The target is an HTH LytTR-type domain-containing protein from Bacillaceae.

Target sequence: MREISGLKKYKFYLVFQGGKELAFETNTDIRTAKREFVNGNIFVTTENKYTINISQLKSLKVKILQ

Starting antibody Fv, with heavy (H:) and light (L:) chains each numbered sequentially: VH: EVQLVQSGAEVKKPGSSVKVSCKASGGTFDNLLISWVRQAPGQGLEWMGVILSLVDYTNYAQKFQGRVTITADESTSTAYMELSSLRSEDTAVYYCARFDKDRGGSALGYWGQGTLVTVSS VL: NFMLTQPHSVSESPGKTVTISCTRSSGSIGSQYVQWYQQRPGSAPTTVIYENNKRPSGVPDRFSGSIDSSSNSASLTISGLKTEDEADYYCQSYGNKKPILVFGGGTKLTVL

The two are predicted to dock like this:
């Protein structure tokens, strides 16, 4: 029997101010997840430890993997 | 260089609503992060709330919960603040302000010119 | 929530030094950055100090900011006072749990 562990729910494609890009998979929907607020910036931390400054985003795309 | 231009002064009756606009110019705004701050005559600065438009996030000061609505239209680079059930103590200058993300990001580095809202019978 | 407490007014003579305090009621003053804004009558505020002790371009170096963890306070210090420094000054910081901006009550600086 093969486990399906490690399959994620979302793939995000992020573009930040300044043009830097990040693509990653996670089970956390960063659009609605709990926010943390540090010095005027808004962060989301995913279950797999991506820390995203959503206040610096220029664009966000999501693909549902499951 | 970013500039914030607000809508003009308004005179309102108690019980009505006001909607103030704040248009950002001098750059492309794909994700607006805008705070609204008011100042009653002779009084200090009072933060009302914030919007992060890309993910439709808003947060309001507890004092204004239920009376304030902050929205944005990214296609026109314009934020709006609507305050309902106006009272005479809502007479104030209303500012929009944006974080200066290029120089540390912690300060409200860009302010609109202010919009005087007068609430009188 | 927390409050930032400032003196209502301060005054000092031209050429002298003034310090405006900003005391945080709960949580450490050092946990979030402190900003200072200057506001002249009829104008929007402008930033004179950001991130505790940094000056924006165009702000004279006679303006300085500091943090004192023992008193849980921030300070704006203006040396070599000029009559043009006469204004209202506000400190500002952030809450930890939500994107809450908190302003101090403001300090009227008079230069006599």

All structures and binding effects here are computed predictions, and none has been measured at the bench.

Round 1 makes the edits H:L52I and L:K97W, and predicted binding is far weaker. In the template, the best design so far, H:Leu52 rests against the target's Ile42, Ile54 and Ser55 (target residues carry no prefix), while L:Lys97 only grazes Phe37. The edited antibody cannot be placed reliably on the target, so the cause stays open.

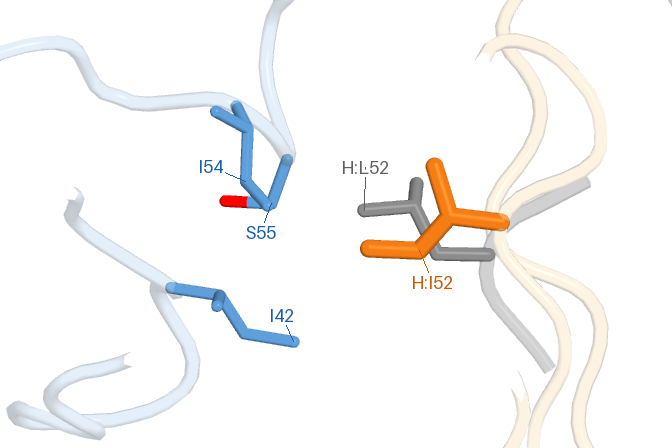
H:L52I with Ile42, Ile54 and Ser55, showing the old side chain in gray, the new one in orange and target residues in blue. In every panel, a dashed line is a polar contact in that particular model; the text follows the consensus of the predictions, so the two can differ.

Round 2 tries H:L54R and H:Y57T, and predicted affinity falls sharply. The template sets H:Leu54 against Leu57 and Ser59, and H:Tyr57 against Phe37 and Ile42. Polar replacements may suit these largely greasy surfaces poorly, but there is no trustworthy model of the new complex to check.

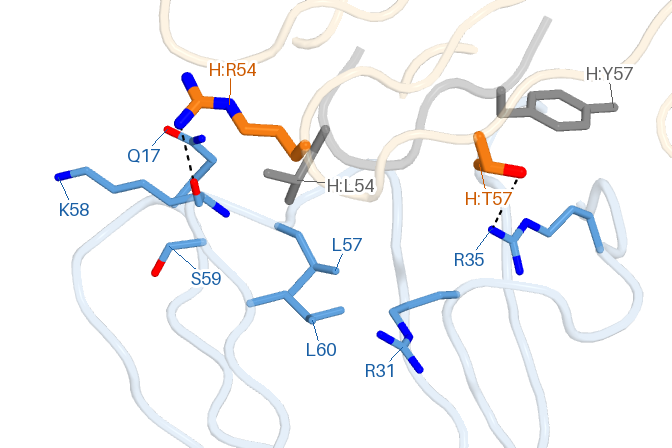
H:L54R and H:Y57T, with target residues including Arg31, Arg35, Leu57 and Ser59.

Round 3 pairs H:V55E with L:K97Y and is far inferior by the score. H:Val55 lies just within reach of Arg31, Arg35 and Ile54. A glutamate might seem a natural partner for those arginines, yet no dependable binding arrangement emerges, and either edit could be responsible.

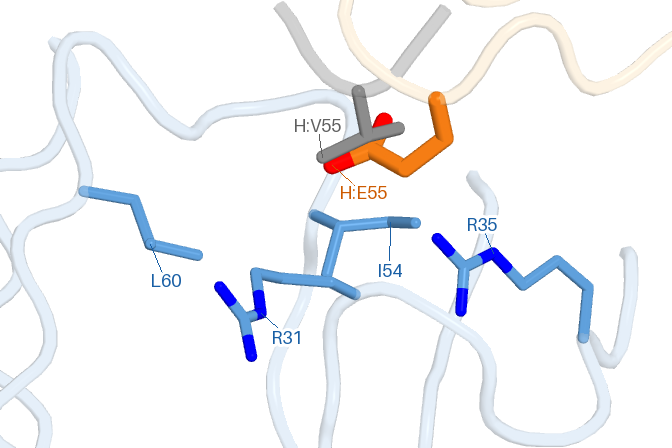
H:V55E with Arg31, Arg35, Ile54 and Leu60.

Round 4 brings H:V55F and H:Y57E. Predicted binding is far stronger, and this design becomes the template. Where valine hardly reached, H:Phe55 now nestles against Arg31, Ile54, Leu57 and Leu60. H:Glu57 gives up the tyrosine's contacts with Phe37 and Ile42 for a salt bridge to Arg35. Filling a mostly hydrophobic patch and pairing opposite charges could both contribute.

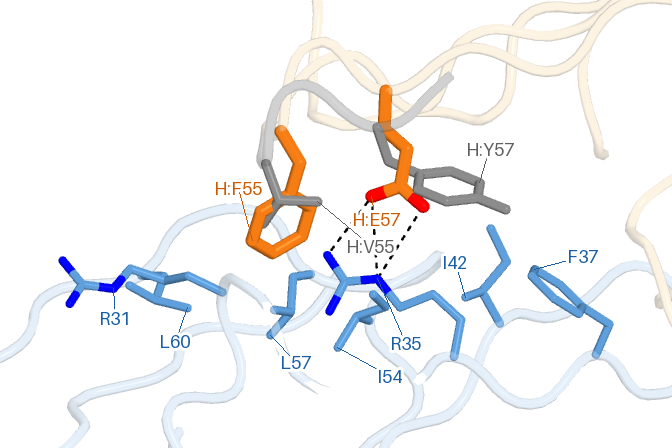
H:V55F and H:Y57E among Arg31, Arg35, Phe37, Ile42, Ile54, Leu57 and Leu60.

Round 5 tests H:L52F and L:P99F. Predicted affinity is about level, so the template stays. L:Phe99 adds Gly40 and Ile42 to the proline's contact with Phe37. However, H:Phe52 trades Ile54 and Ser55 for Ile42, and H:Phe99 loses Gly40, so gains and losses may cancel.

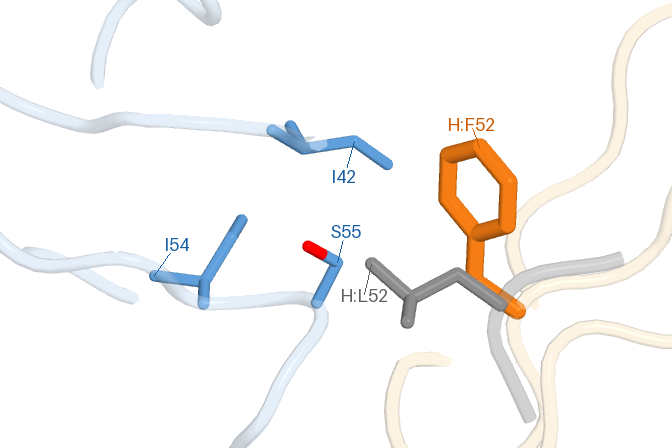
H:L52F beside Ile42, Ile54 and Ser55.

With H:L33H and L:K98W in round 6, predicted affinity falls steeply. The tryptophan lies against Arg35, Phe37 and Ile42, where lysine only brushed Phe37. But H:His33 loses the leucine's touch on Ser55, H:Leu52 leaves Ile54 and Ser55, and H:Phe99 leaves Gly40. The bulky ring may win its contacts by displacing the heavy chain.

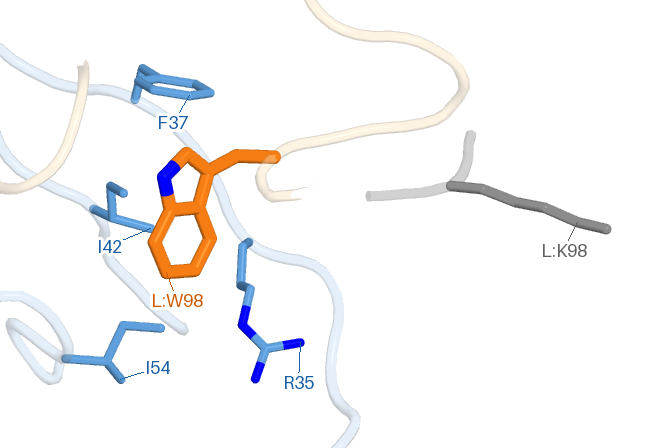
L:K98W with Arg35, Phe37, Ile42 and Ile54, the old binder overlaid on the new pose.

Round 7 introduces L:Y33N and L:Y94L, and predicted binding is weaker. L:Asn33 keeps the backbone hydrogen bond and packing with Asn39. L:Leu94 also holds Asn39 but exchanges Gly40 for Phe37, while H:Leu52 loses Ser55. These losses may outweigh new heavy-chain contacts with Asn41 and Gln56.

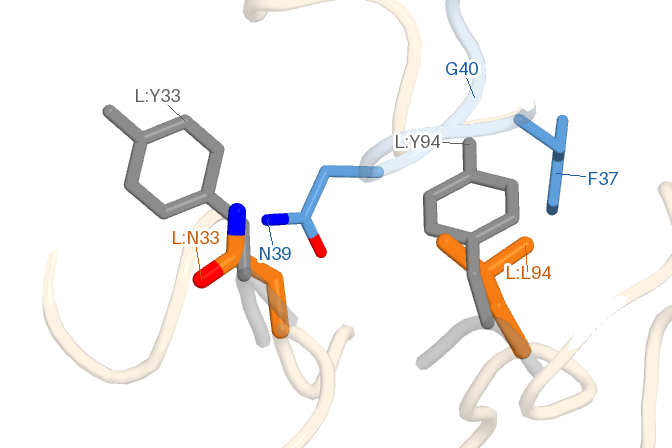
L:Y94L and L:Y33N with Phe37, Asn39 and Gly40.

Round 8 makes L:Y33F and L:Y94R and is far inferior by the score. L:Phe33 preserves the contacts with Asn39, but L:Arg94 retains only Gly40. H:Leu52 loses Ser55 and H:Phe99 loses Gly40, although H:Gly104 gains a hydrogen bond to Asn41. A long, charged side chain may fit this target loop badly.

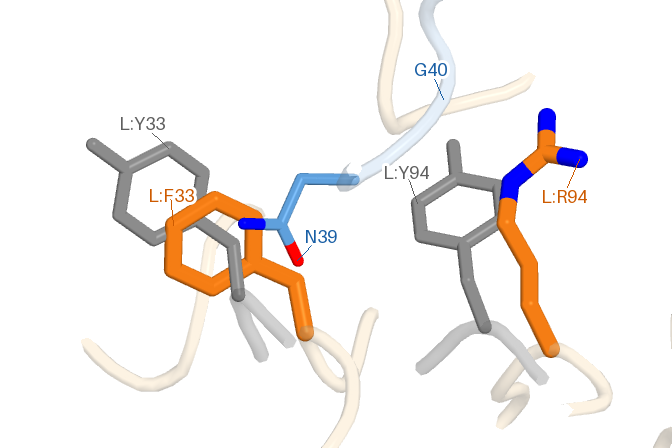
L:Y94R and L:Y33F with Asn39 and Gly40.

Round 9, with L:S31R and L:N96D, leaves predicted binding essentially unchanged, and neither edit is kept. Before and after, these positions only skim Asn39 and Phe37 respectively, probably too lightly for the new charges to matter.

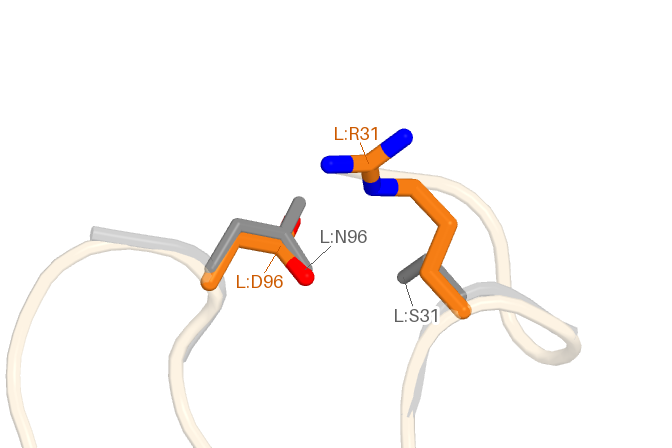
L:N96D and L:S31R, with no target residue near enough to draw.

Round 10 combines H:F99Y and H:K101Y. Predicted affinity rises, and both edits enter the template. H:Tyr101 leans on Gln17 as the lysine did, and H:Tyr99 touches Gly40 less than the phenylalanine did. The contacts do not explain this gain.

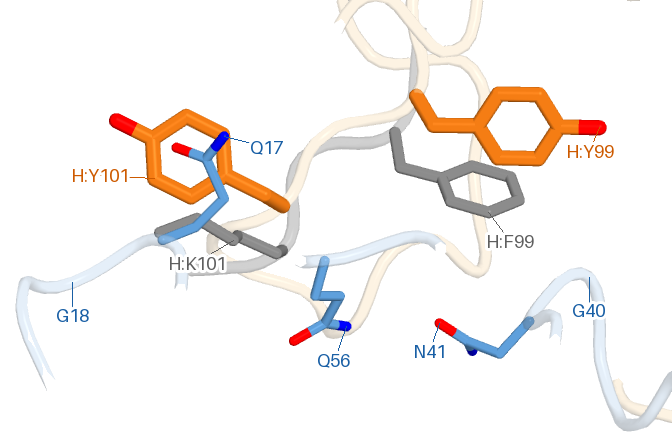
H:K101Y and H:F99Y with Gln17, Gly18, Gly40, Asn41 and Gln56.

Round 11 tries H:L33V and L:Y94S, is superior by the score, and supplies the new template. L:Ser94 still meets Asn39 and now hydrogen-bonds to the Gly40 backbone, suggesting that a short polar side chain suits this loop. H:Val33, like the leucine, stays marginal. Elsewhere, H:Asn31 gains a backbone bond with Lys58, H:Leu52 picks up Ile42, and H:Asp30 shifts from Lys58 to Ser59, though H:Glu57 loses some packing on Arg35.

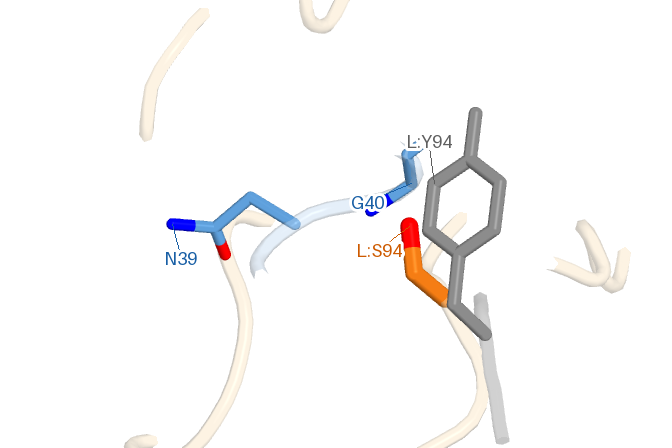
L:Y94S beside Asn39 and Gly40.

In round 12, H:D30Q and H:Y101G make predicted binding weaker. H:Gln30 keeps Ser59 and adds hydrogen bonds to the backbones of Lys58 and Leu60. In the current template, however, H:Tyr101 covers Gln17 and Gln56 and bonds to the Ser55 backbone, and glycine gives up nearly all of that. H:Phe55 also loses Leu60, and H:Gly104 its bond to Gln56.

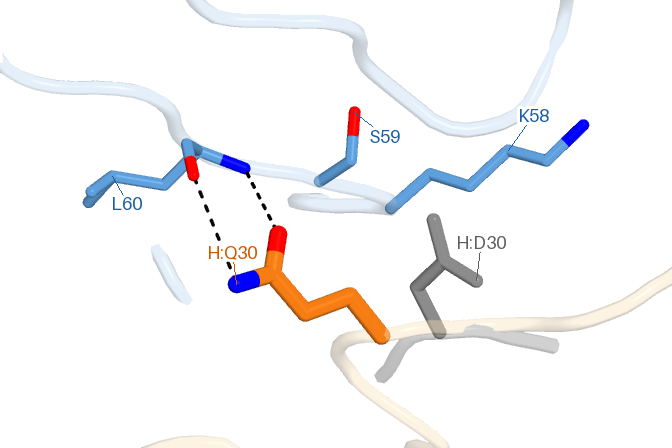
H:D30Q with Lys58, Ser59 and Leu60.

Round 13 pairs H:D30Q with L:P99R. Predicted affinity rises, and both edits carry forward. H:Gln30 rests on Ser59 just as aspartate did. L:Arg99 drops the proline's contacts with Phe37 and Ile42, but L:Lys97 settles onto Phe37, and L:Ile100 onto Phe37 and Gly40. Removing a rigid proline may let the loop rearrange. Since H:D30Q appears here too, H:Y101G looks the likelier liability in round 12.

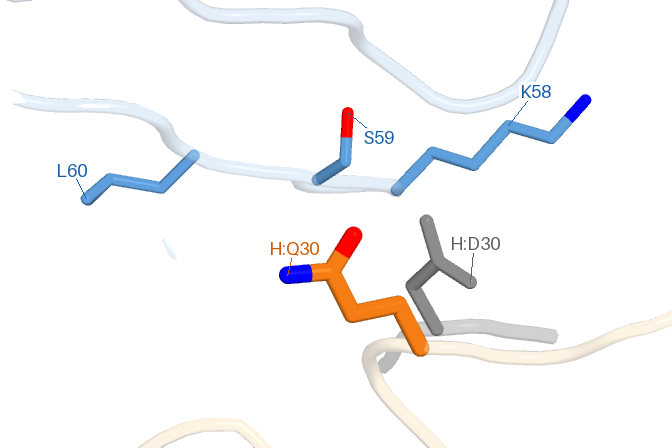
H:D30Q alongside Lys58, Ser59 and Leu60.

Round 14 applies H:F55V and H:Y101K, and predicted binding is far weaker. These reversions remove the ring lying on Arg31, Ile54, Leu57 and Leu60 as well as the one covering Gln17 and Gln56. No reliable complex is modelled, which suggests the template depends on at least one of them.

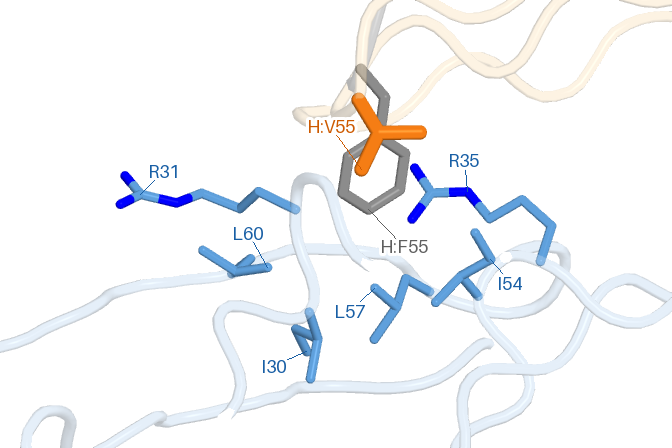
H:F55V with Ile30, Arg31, Arg35, Ile54, Leu57 and Leu60.

Round 15 tests H:G105N and L:K97W and is inferior by the score. H:Asn105 keeps the backbone bond to Asn41 and reaches Gln56, while L:Trp97 meets Phe37 as lysine did. Yet the hydrogen bonds from H:Tyr101 to Ser55 and from H:Gly104 to Gln56 disappear, perhaps because the added side chain crowds the loop.

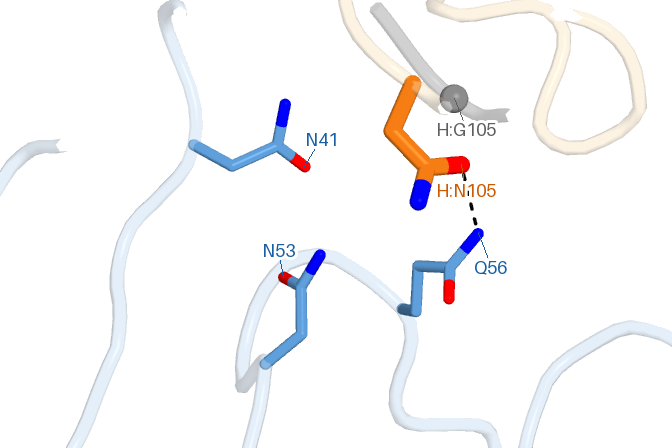
H:G105N with Asn41, Asn53 and Gln56.

With H:N31G and H:E57L in round 16, predicted affinity falls. H:Asn31 hydrogen-bonds to the backbones of Ile54, Leu57 and Lys58, and glycine keeps none of those bonds. H:Leu57 still touches Arg35 but cannot form the salt bridge. Either polar loss could account for the drop.

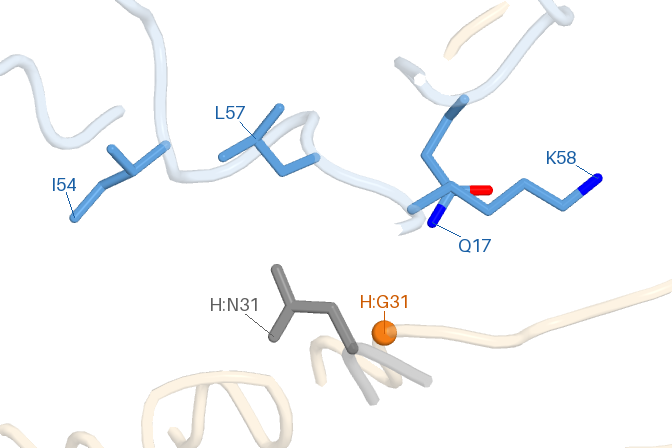
H:N31G with Gln17, Ile54, Leu57 and Lys58.

Round 17 makes H:Q30H and H:F55Y, and predicted binding is far weaker. The template has H:Gln30 on Ser59 and H:Phe55 in its mostly hydrophobic patch. Burying a hydroxyl there could be costly, but the new complex is too uncertain to read, and the histidine may share the blame.

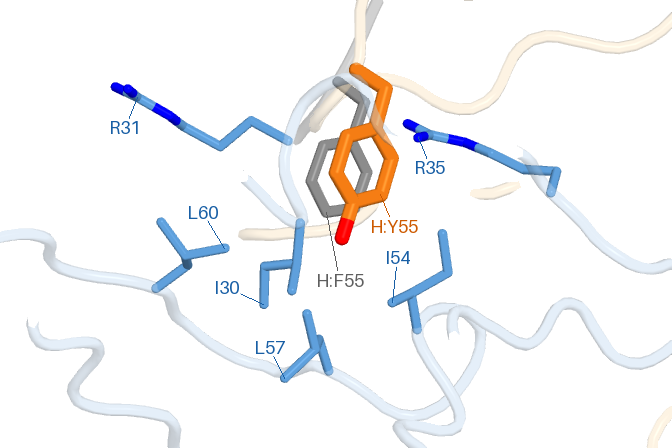
H:F55Y with Ile30, Arg31, Arg35, Ile54, Leu57 and Leu60.

The best design overall is the template from round 13, with a confidently modelled interface and far stronger predicted binding than the start. It carries H:D30Q, H:L33V, H:V55F, H:Y57E, H:F99Y, H:K101Y, L:Y94S and L:P99R.

Final sequence: VH: EVQLVQSGAEVKKPGSSVKVSCKASGGTFQNLVISWVRQAPGQGLEWMGVILSLFDETNYAQKFQGRVTITADESTSTAYMELSSLRSEDTAVYYCARYDYDRGGSALGYWGQGTLVTVSS VL: NFMLTQPHSVSESPGKTVTISCTRSSGSIGSQYVQWYQQRPGSAPTTVIYENNKRPSGVPDRFSGSIDSSSNSASLTISGLKTEDEADYYCQSSGNKKRILVFGGGTKLTVL

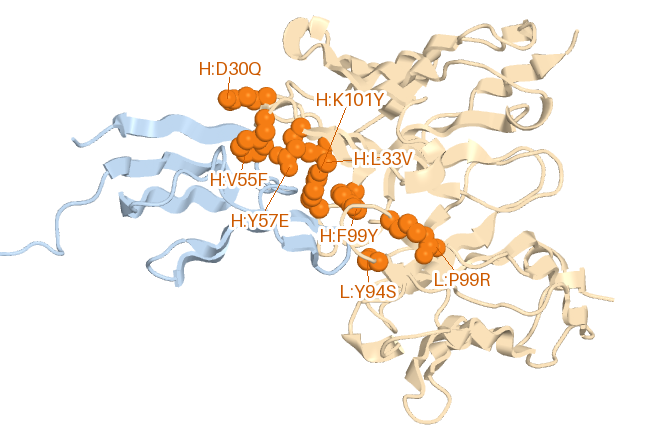
The final complex, with the target pale blue, the binder pale orange and side chains that differ from the start as orange spheres.

Because the edits came in pairs, what this target wants at any single position is an inference. The predictions favor hydrophobic side chains around Ile54, Leu57 and Leu60, with H:Phe55 supported by H:Leu52 and H:Leu54, and an acidic H:Glu57 facing Arg35. They also favor hydrogen bonds to the target's exposed backbone: H:Asn31 to Ile54, Leu57 and Lys58, H:Tyr101 to Ser55, and H:Tyr99 and the small L:Ser94 to Gly40. L:Gln32 and L:Tyr33 hold Asn39, while L:Lys97 and L:Ile100 cover Phe37.

The predictions disfavor designs that make H:Phe55 smaller or more polar, strip H:Asn31 or H:Tyr101 down to glycine, enlarge H:Gly105, put leucine or arginine at L:94, or place large aromatics at L:97 or L:98. Above all, they favor keeping the existing packing and hydrogen bonds over adding bulk that disturbs them.